# A helical minibinder against a Pseudoxanthomonas DUF4440 domain-containing protein

Target: MKWTMRTSIALLLVFACGIAEARPVDADADFSAFLSRWREAIVANDAEAVAGMTQVPFLFEGEPRDRADVARTVVPALLTSDVRRCLHTAPPLREDDRYVLSCVPYLFYLGRIDGQWRWVEFAADGEG

Starting binder: NKELIKILKKQNDELMQKEYEEFRKELAKKGGSKKEQKNKSRKFLLKLKKMFDKKMEAIEKILLA

Predicted structure:
Amino acid sequence: MKWTMRTSIALLLVFACGIAEARPVDADADFSAFLSRWREAIVANDAEAVAGMTQVPFLFEGEPRDRADVARTVVPALLTSDVRRCLHTAPPLREDDRYVLSCVPYLFYLGRIDGQWRWVEFAADGEG
Amino acid sequence: NKELIKILKKQNDELMQKEYEEFRKELAKKGGSKKEQKNKSRKFLLKLKKMFDKKMEAIEKILLA
């Protein structure tokens, strides 16, 4: 069956009242700075800069890739012009301790490793 | 016009986040393997983003017409 969400409860969102249920992710400012740098590298089509922001080994086509391979192979294969355009504006959504950006047919996962944000994983529709 | 579109986009993005979180919570209640939950979440998110993009596109058409 389906849930009916038609009654948007009149009293919505008492965000300011309760205890800080909306404690932001501790890394929001650091994440925003990272996201800006990552997007800038993507828009510039700078594969070396993108690879520098990528956690290695990076799994691509079943193989663990080092940073040089990310720049030479992974970035050109995944970051086509349509995907780059989408990544420029796609909202990052929180998922557990990571963020995910959705740009059909891919999902891009950004995670924090040893205090630094990095591109950590991608997923494709139909696989994984 | 431009400022209104910016506000609506921000609200749209917040709704997308909320819808995704709710889907994942409901999915966790149903159980299933972690792999199945990941696959379903990924498929849902790809569809959700597409739907919200179409909604935002329609709004922009009306407000910029």
């Amino acid at each position: 069956m389906k849930w009916t969400m038609r009654t948007s409860i009149a009293l919505l969102l008492v965000f300011a009242c309760g205890i800080a249920e909306a404690r932001p992710v501790d890394a929001d400012a650091d994440f925003s700075a990272f996201l800006s740098r990552w997007r800038e590298a993507i828009v510039a089509n700078d594969a070396e800069a993108v690879a520098g922001m990528t956690q290695v080994p990076f799994l691509f086509e079943g193989e663990p890739r080092d940073r040089a391979d990310v720049a030479r192979t992974v970035v050109p294969a995944l970051l086509t012009s349509d995907v780059r355009r989408c990544l420029h504006t796609a909202p990052p959504l929180r998922e557990d301790d990571r963020y995910v950006l959705s740009c059909v047919p891919y999902l891009f996962y950004l995670g924090r490793i040893d205090g630094q944000w990095r591109w950590v994983e991608f997923a494709a529709d139909g696989e994984g | 016009n431009k400022e209104l579109i910016k506000i609506l986009k921000k609200q749209n993005d917040e709704l997308m986040q909320k819808e995704y979180e709710e889907f994942r919570k409901e999915l966790a209640k149903k159980g299933g393997s972690k792999k199945e939950q990941k696959n379903k979440s990924r498929k849902f998110l790809l569809k959700l983003k597409k739907m919200f993009d179409k909604k935002m596109e329609a709004i922009e058409k009306i407000l910029l017409a």

The site lay across several target strands and their adjoining loops. Binder helix 1 ran along target Pro91 to Asp96, while helix 2 covered target Val100, Ser102, Val104 and Leu107 and reached Tyr109 and Glu121. The binder has 65 residues, so higher numbers belong to the target; all mutations were in the binder. Every structure and outcome here was computed, and none was tested experimentally.

## Around the interface

The first mutant, Asn12Ala + Phe23Ala + Met51Lys, had a tighter predicted hold on the target than the starting binder. None of these positions made a lasting target contact before or after, so contacts did not explain the gain. All three mutations were carried forward.

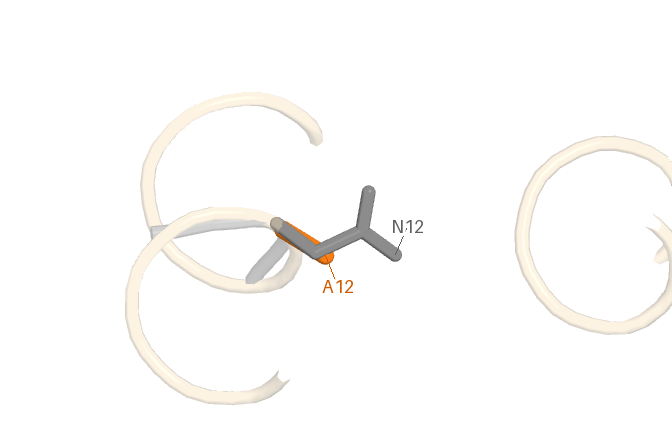
Asn12Ala, with no target residue near enough to draw; close-ups show old side chains in gray, new ones in orange and target residues in blue. In every panel, a dashed line is a polar contact in that particular model; the text goes by what most predictions agree on, which may be fewer bonds.

## Helix 2 and the surface around target Leu107

Arg42Met + Leu45Phe + Leu46Phe seemed to diminish predicted affinity greatly, and the binder could not be placed reliably. Arg42 had rested against Leu107, Tyr109 and Ala123, hydrogen-bonded to Tyr109 and formed a salt bridge with Glu121. Methionine lacks that charged tip, and the phenylalanines may have crowded the surface the leucines had covered.

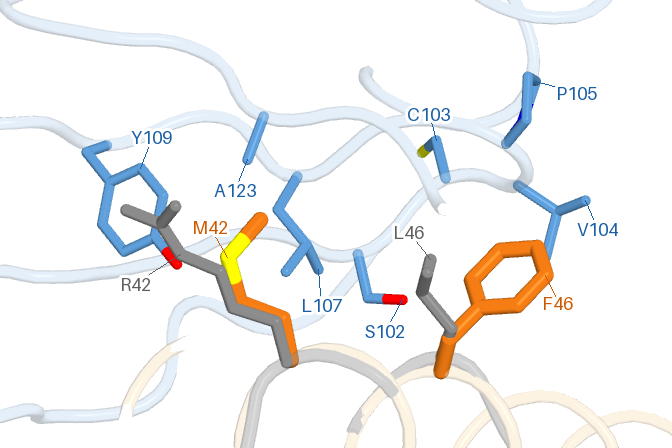
Arg42Met + Leu46Phe, overlaid on the earlier pose near target Val104, Leu107 and Tyr109.

Met16Phe + Lys43Arg + Leu46Lys rendered the modelled binder far less potent at binding than the best design so far. Met16 had nestled against Pro91 and Leu93, whereas Phe16 only grazed Leu93. Lys46 gave up leucine's contacts with Val104 and Leu107, plausibly poor partners for a charge, and Arg43 merely brushed Gly128.

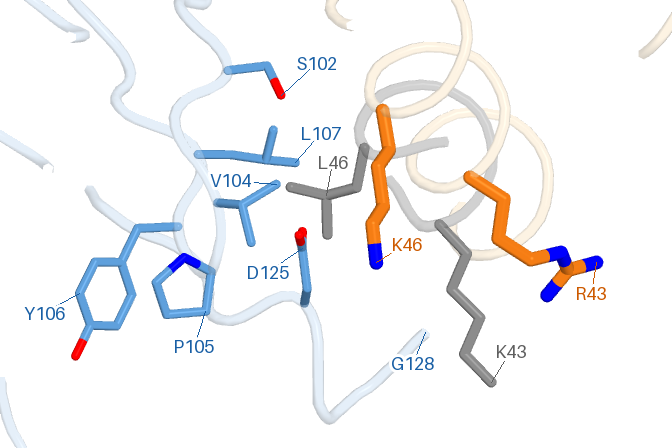
Leu46Lys + Lys43Arg near target Val104, Leu107, Asp125 and Gly128.

Within the binder, Arg42Leu + Leu46Val + Lys49Leu sharply decreased computed affinity, leaving no convincing binding arrangement. Lys49 had lain against Ala90 and Ser102 and hydrogen-bonded to the Ser102 backbone. Replacing both it and Arg42 with leucine probably removed too much polar anchoring.

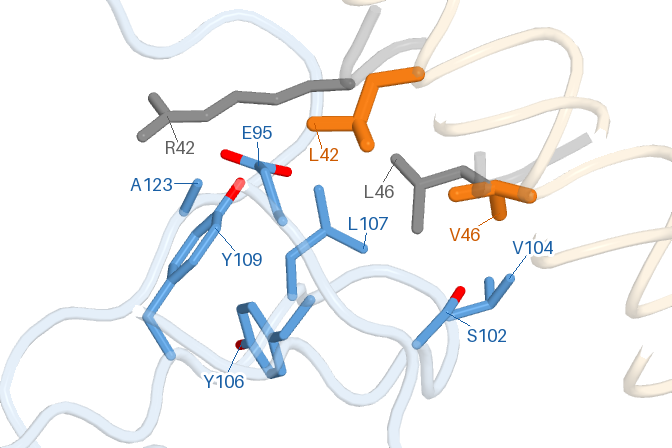
Arg42Leu + Leu46Val, overlaid on the earlier pose near target Val104, Leu107 and Tyr109.

The Leu45Arg + Leu46Phe + Lys49Arg mutant was predicted to bind much worse, and its position was uncertain. Leu45 had sat on Val100 and Leu107, where burying an arginine would likely be costly, although either larger neighbour could also have interfered.

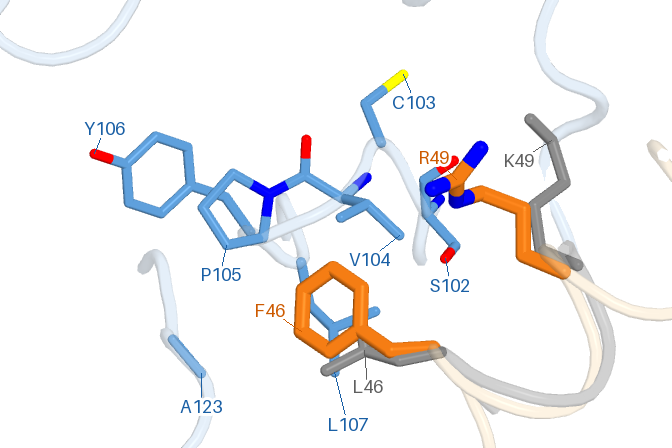
Leu46Phe + Lys49Arg, overlaid on the earlier pose near target Ser102, Val104 and Leu107.

Upon Asp13Glu + Lys43Met + Lys49Leu, the complex was expected to form far less readily. Glu13 still met Pro91, and position 43 still skimmed Asp125. Leu49 stayed against Ser102 but lost the hydrogen bond and the Ala90 contact. The binder shifted, suggesting that the long, polar lysine had helped hold it in register.

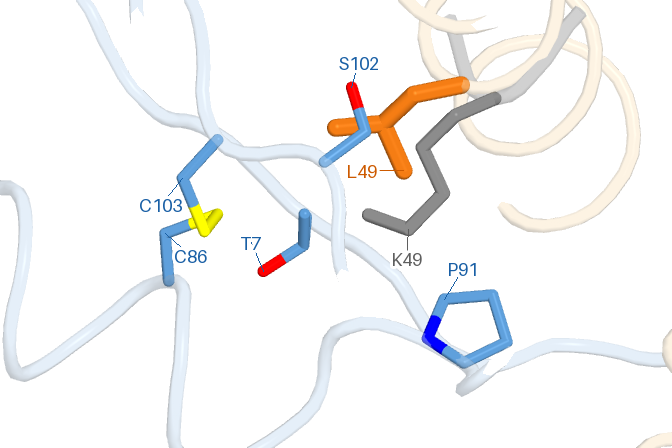
Lys49Leu near target Pro91 and Ser102, with the old binder overlaid on the new pose.

Gln17Arg + Arg42Lys + Leu45Phe gave a much looser predicted hold, with no dependable placement. Gln17 had lain along Leu93 and Arg94, hydrogen-bonding to the Arg94 backbone. Lysine preserved the charge at 42 without arginine's broad hydrogen-bonding group, but any of the three mutations could have been responsible.

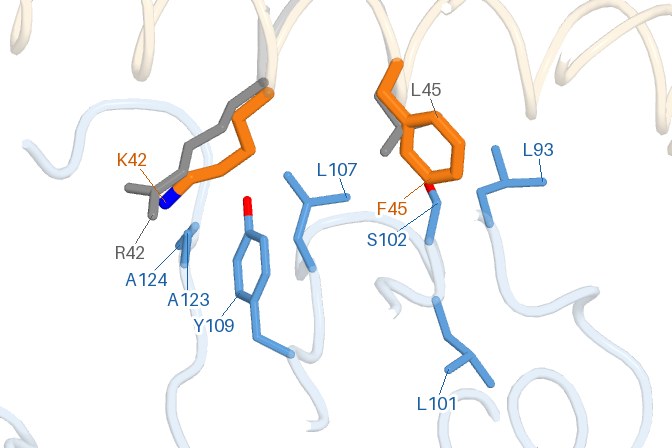
Arg42Lys + Leu45Phe, overlaid on the earlier pose near target Leu107, Tyr109 and Ala123.

## The loops at target Pro91 and Val104

Asp13Val + Leu46Val + Lys47Phe appeared to enhance predicted affinity. Val13 replaced a carboxylate beside Pro91 with a nonpolar group, plausibly a better match for the proline ring, and binder Phe52 now met that ring too. Val46 only skimmed the surface leucine had covered, binder Lys50 left Val104, and position 47 remained out of steady contact. No single mutation could take the credit, and all three entered the best design so far.

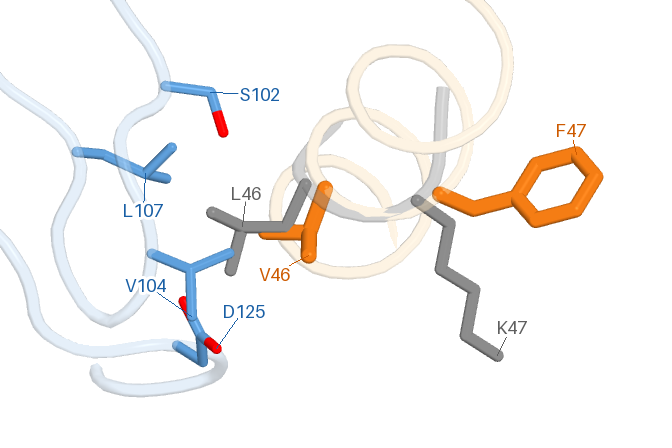
Leu46Val + Lys47Phe near target Val104, Leu107 and Asp125, with the old binder overlaid on the new pose.

Val13Asp + Tyr20Leu + Val46Leu made the binder far less potent in modelled binding than the best design so far, with no reliable placement. Two mutations restored residues that had previously allowed docking. Suspicion therefore fell on losing Tyr20, which had contacted Leu93 and Glu95 and hydrogen-bonded to the latter.

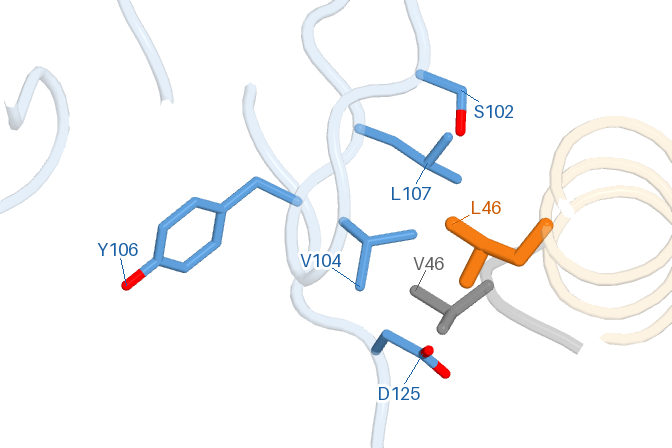
Val46Leu near target Ser102, Val104, Leu107 and Asp125.

Gln11Val + Tyr20Gly + Phe52Leu greatly decreased the binder's computed affinity and left its position unresolved. Gln11 had made no lasting contact, but the other mutations removed aromatic rings from Leu93, Glu95 and Pro91. Glycine may also have destabilized helix 1.

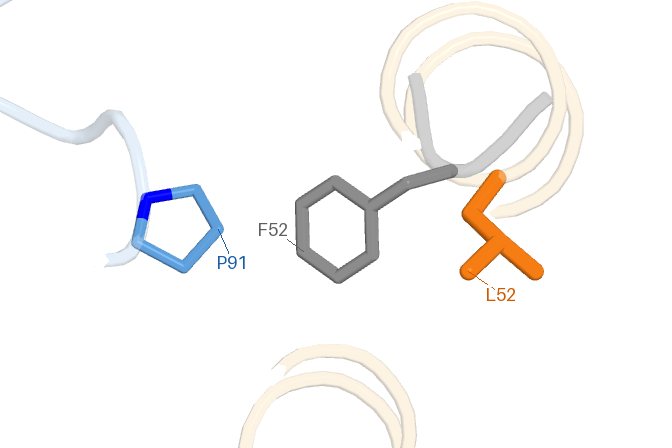
Phe52Leu, overlaid on the earlier pose beside target Pro91.

## Target Pro91 to Asp96 and the neighbouring strands

The Lys10Gln + Tyr20Lys + Arg24Ala mutant bound much worse in the prediction, and the binder shifted. Lys20 kept tyrosine's neighbours, formed a salt bridge with Glu95 and hydrogen-bonded to the Arg94 backbone. Ala24, however, lost arginine's Glu95 contact and Asp96 salt bridge, while position 10 stayed clear of the target. The new polar bonds apparently could not make up for what was removed.

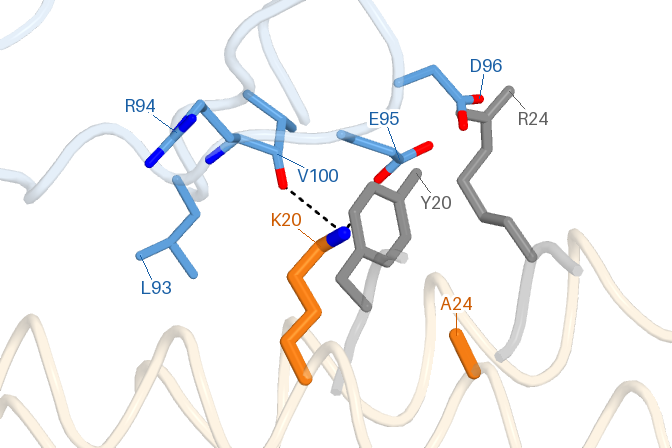
Tyr20Lys + Arg24Ala near target Leu93, Arg94, Glu95 and Asp96.

With Ile7Tyr + Gln17Thr + Lys43Glu, the complex was predicted to form much less readily. Thr17, perhaps too short, lost the Arg94 backbone hydrogen bond and only grazed the strand. Glu43 brought a like charge near Asp125, and Tyr7 made no lasting contact. The binder moved, and its Arg42 no longer rested against Tyr109 and Ala123.

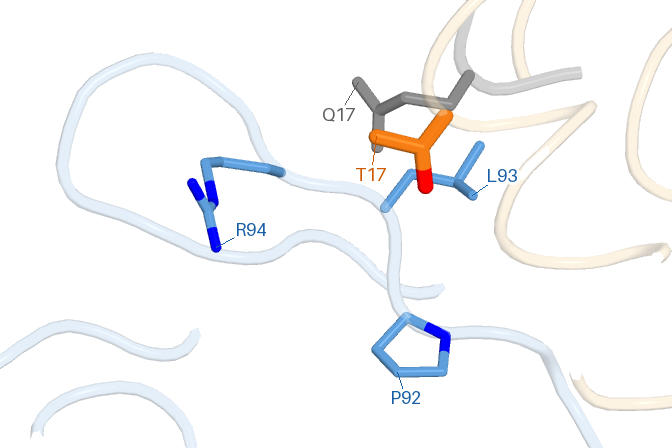
Gln17Thr near target Pro92, Leu93 and Arg94.

Leu4Phe + Val13Ile + Arg42Val loosened the modelled hold greatly. Position 4 lay outside the interface and Ile13 still met Pro91, so the likeliest cause was Val42, which retained only Leu107 among arginine's partners. Binder Lys38 took up a salt bridge with Glu121 in the shifted complex, evidently an insufficient replacement.

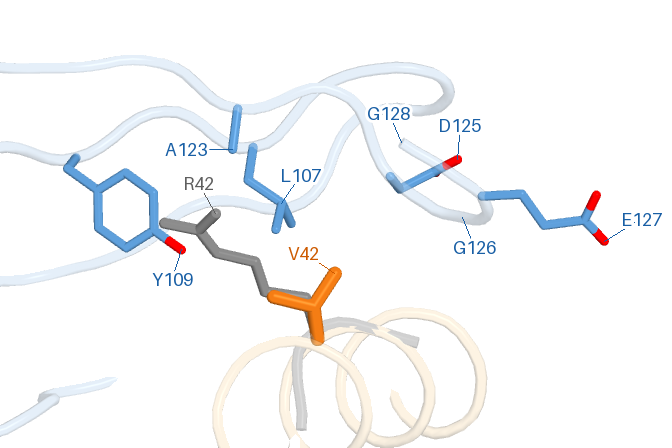
Arg42Val near target Leu107, Tyr109 and Ala123.

Ile7Leu + Val13Ala + Arg24Lys seemed to diminish computed affinity, plainly but not drastically. Ala13 scarcely reached Pro91, Lys24 formed its salt bridge with Glu95 instead of Asp96, and Leu7 stayed clear of the target. Reduced nonpolar contact, the changed salt bridge or both may have mattered.

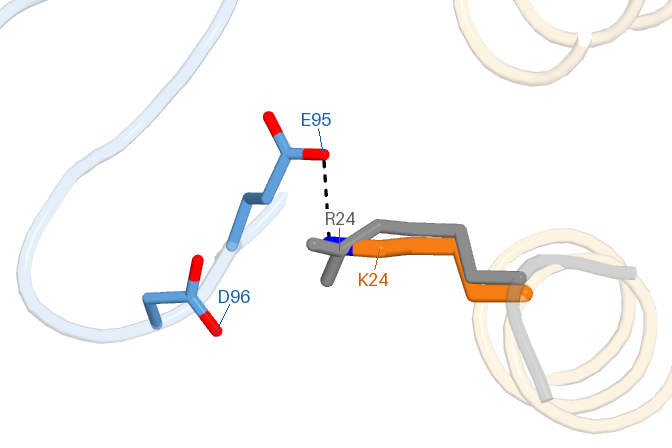
Arg24Lys near target Glu95 and Asp96.

Gln11Ile + Glu14Lys + Tyr20Leu was predicted to render binding far less potent than in the best design so far. Positions 11 and 14 made no lasting contacts, while Leu20 kept Leu93 but lost Glu95. New contacts elsewhere, including a salt bridge from binder Arg24 to Glu95, did not compensate, again suggesting that tyrosine's reach and hydroxyl mattered.

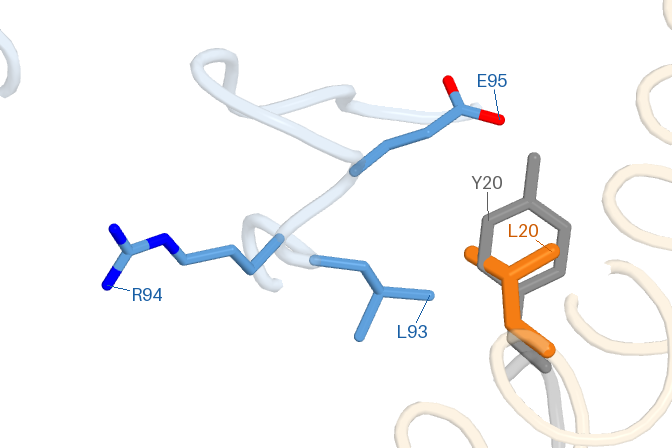
Tyr20Leu near target Leu93, Arg94 and Glu95.

Within helix 1, Glu3Gln + Glu14Ala + Gln17Pro steeply decreased expected affinity, and no trustworthy complex emerged. Of the three, only Gln17 had steadily touched the target. Proline could not reproduce its hydrogen bond and probably distorted the helix.

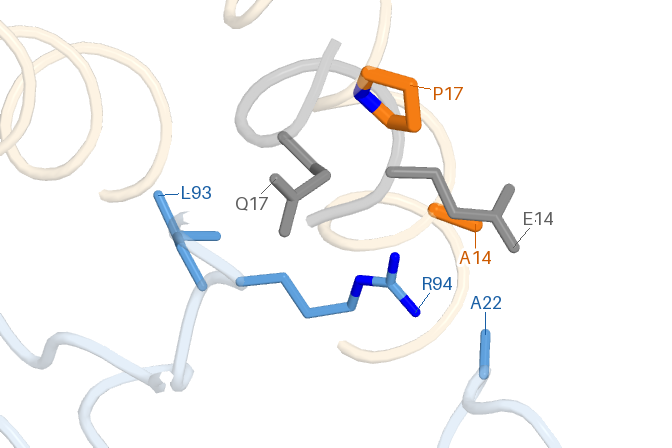
Gln17Pro + Glu14Ala, overlaid on the earlier pose near target Leu93 and Arg94.

The Glu14Tyr + Met16Val + Lys49Tyr mutant was computed to bind much worse. Tyr14 stayed clear of the target and Val16 kept Leu93. Tyr49 lost Ala90 but reached Leu93 and Leu101 and hydrogen-bonded to the Pro91 and Val100 backbones. Meanwhile, binder Tyr20, Arg42 and Leu45 lost contact with Leu93, Ala123 and Leu107, respectively, so the bulky ring may have gained its contacts at the expense of the wider fit.

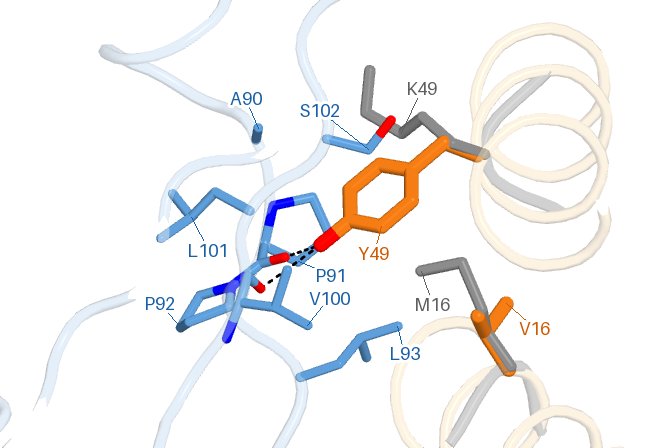
Lys49Tyr + Met16Val near target Pro91, Leu93, Val100 and Ser102, with the old binder overlaid on the new pose.

## The whole interface

The best design overall carried Asn12Ala + Asp13Val + Phe23Ala + Leu46Val + Lys47Phe + Met51Lys. It was predicted to bind better than the starting binder, with a confidently modelled interface.

Final binder: NKELIKILKKQAVELMQKEYEEARKELAKKGGSKKEQKNKSRKFLVFLKKKFDKKMEAIEKILLA

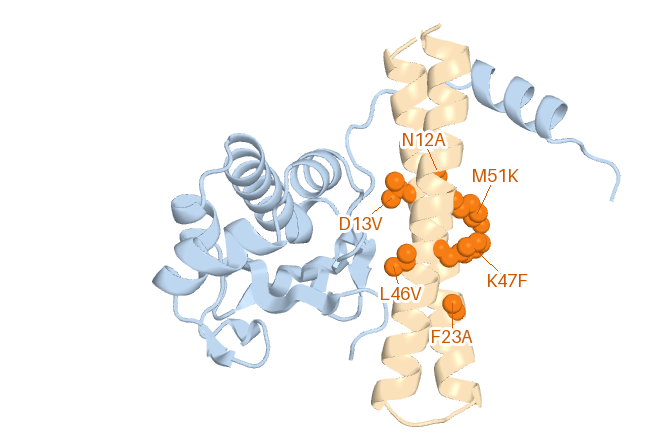
The final complex, with the target pale blue, the binder pale orange and side chains that differ from the start as orange spheres.

Because mutations always came in threes, preferences at single positions remained inferences. On helix 1, the predictions favored Gln17 reaching the Arg94 backbone, Tyr20 spanning Leu93 and Glu95, and Arg24 pairing with Asp96. On helix 2, they favored Arg42 engaging Tyr109 and Glu121, aliphatic Leu45 on Val100 and Leu107, and slender Lys49 lying against Ala90, Pro91 and Ser102. Nonpolar Val13, Met16 and Phe52 covered target Pro91 and Leu93, and a small valine sufficed at 46.

The predictions disfavored mutants that replaced the polar anchors at 17, 20, 24, 42 or 49, even with the same charge. They also went against mutants carrying aromatic or charged side chains at 45 and 46, or glycine or proline within helix 1.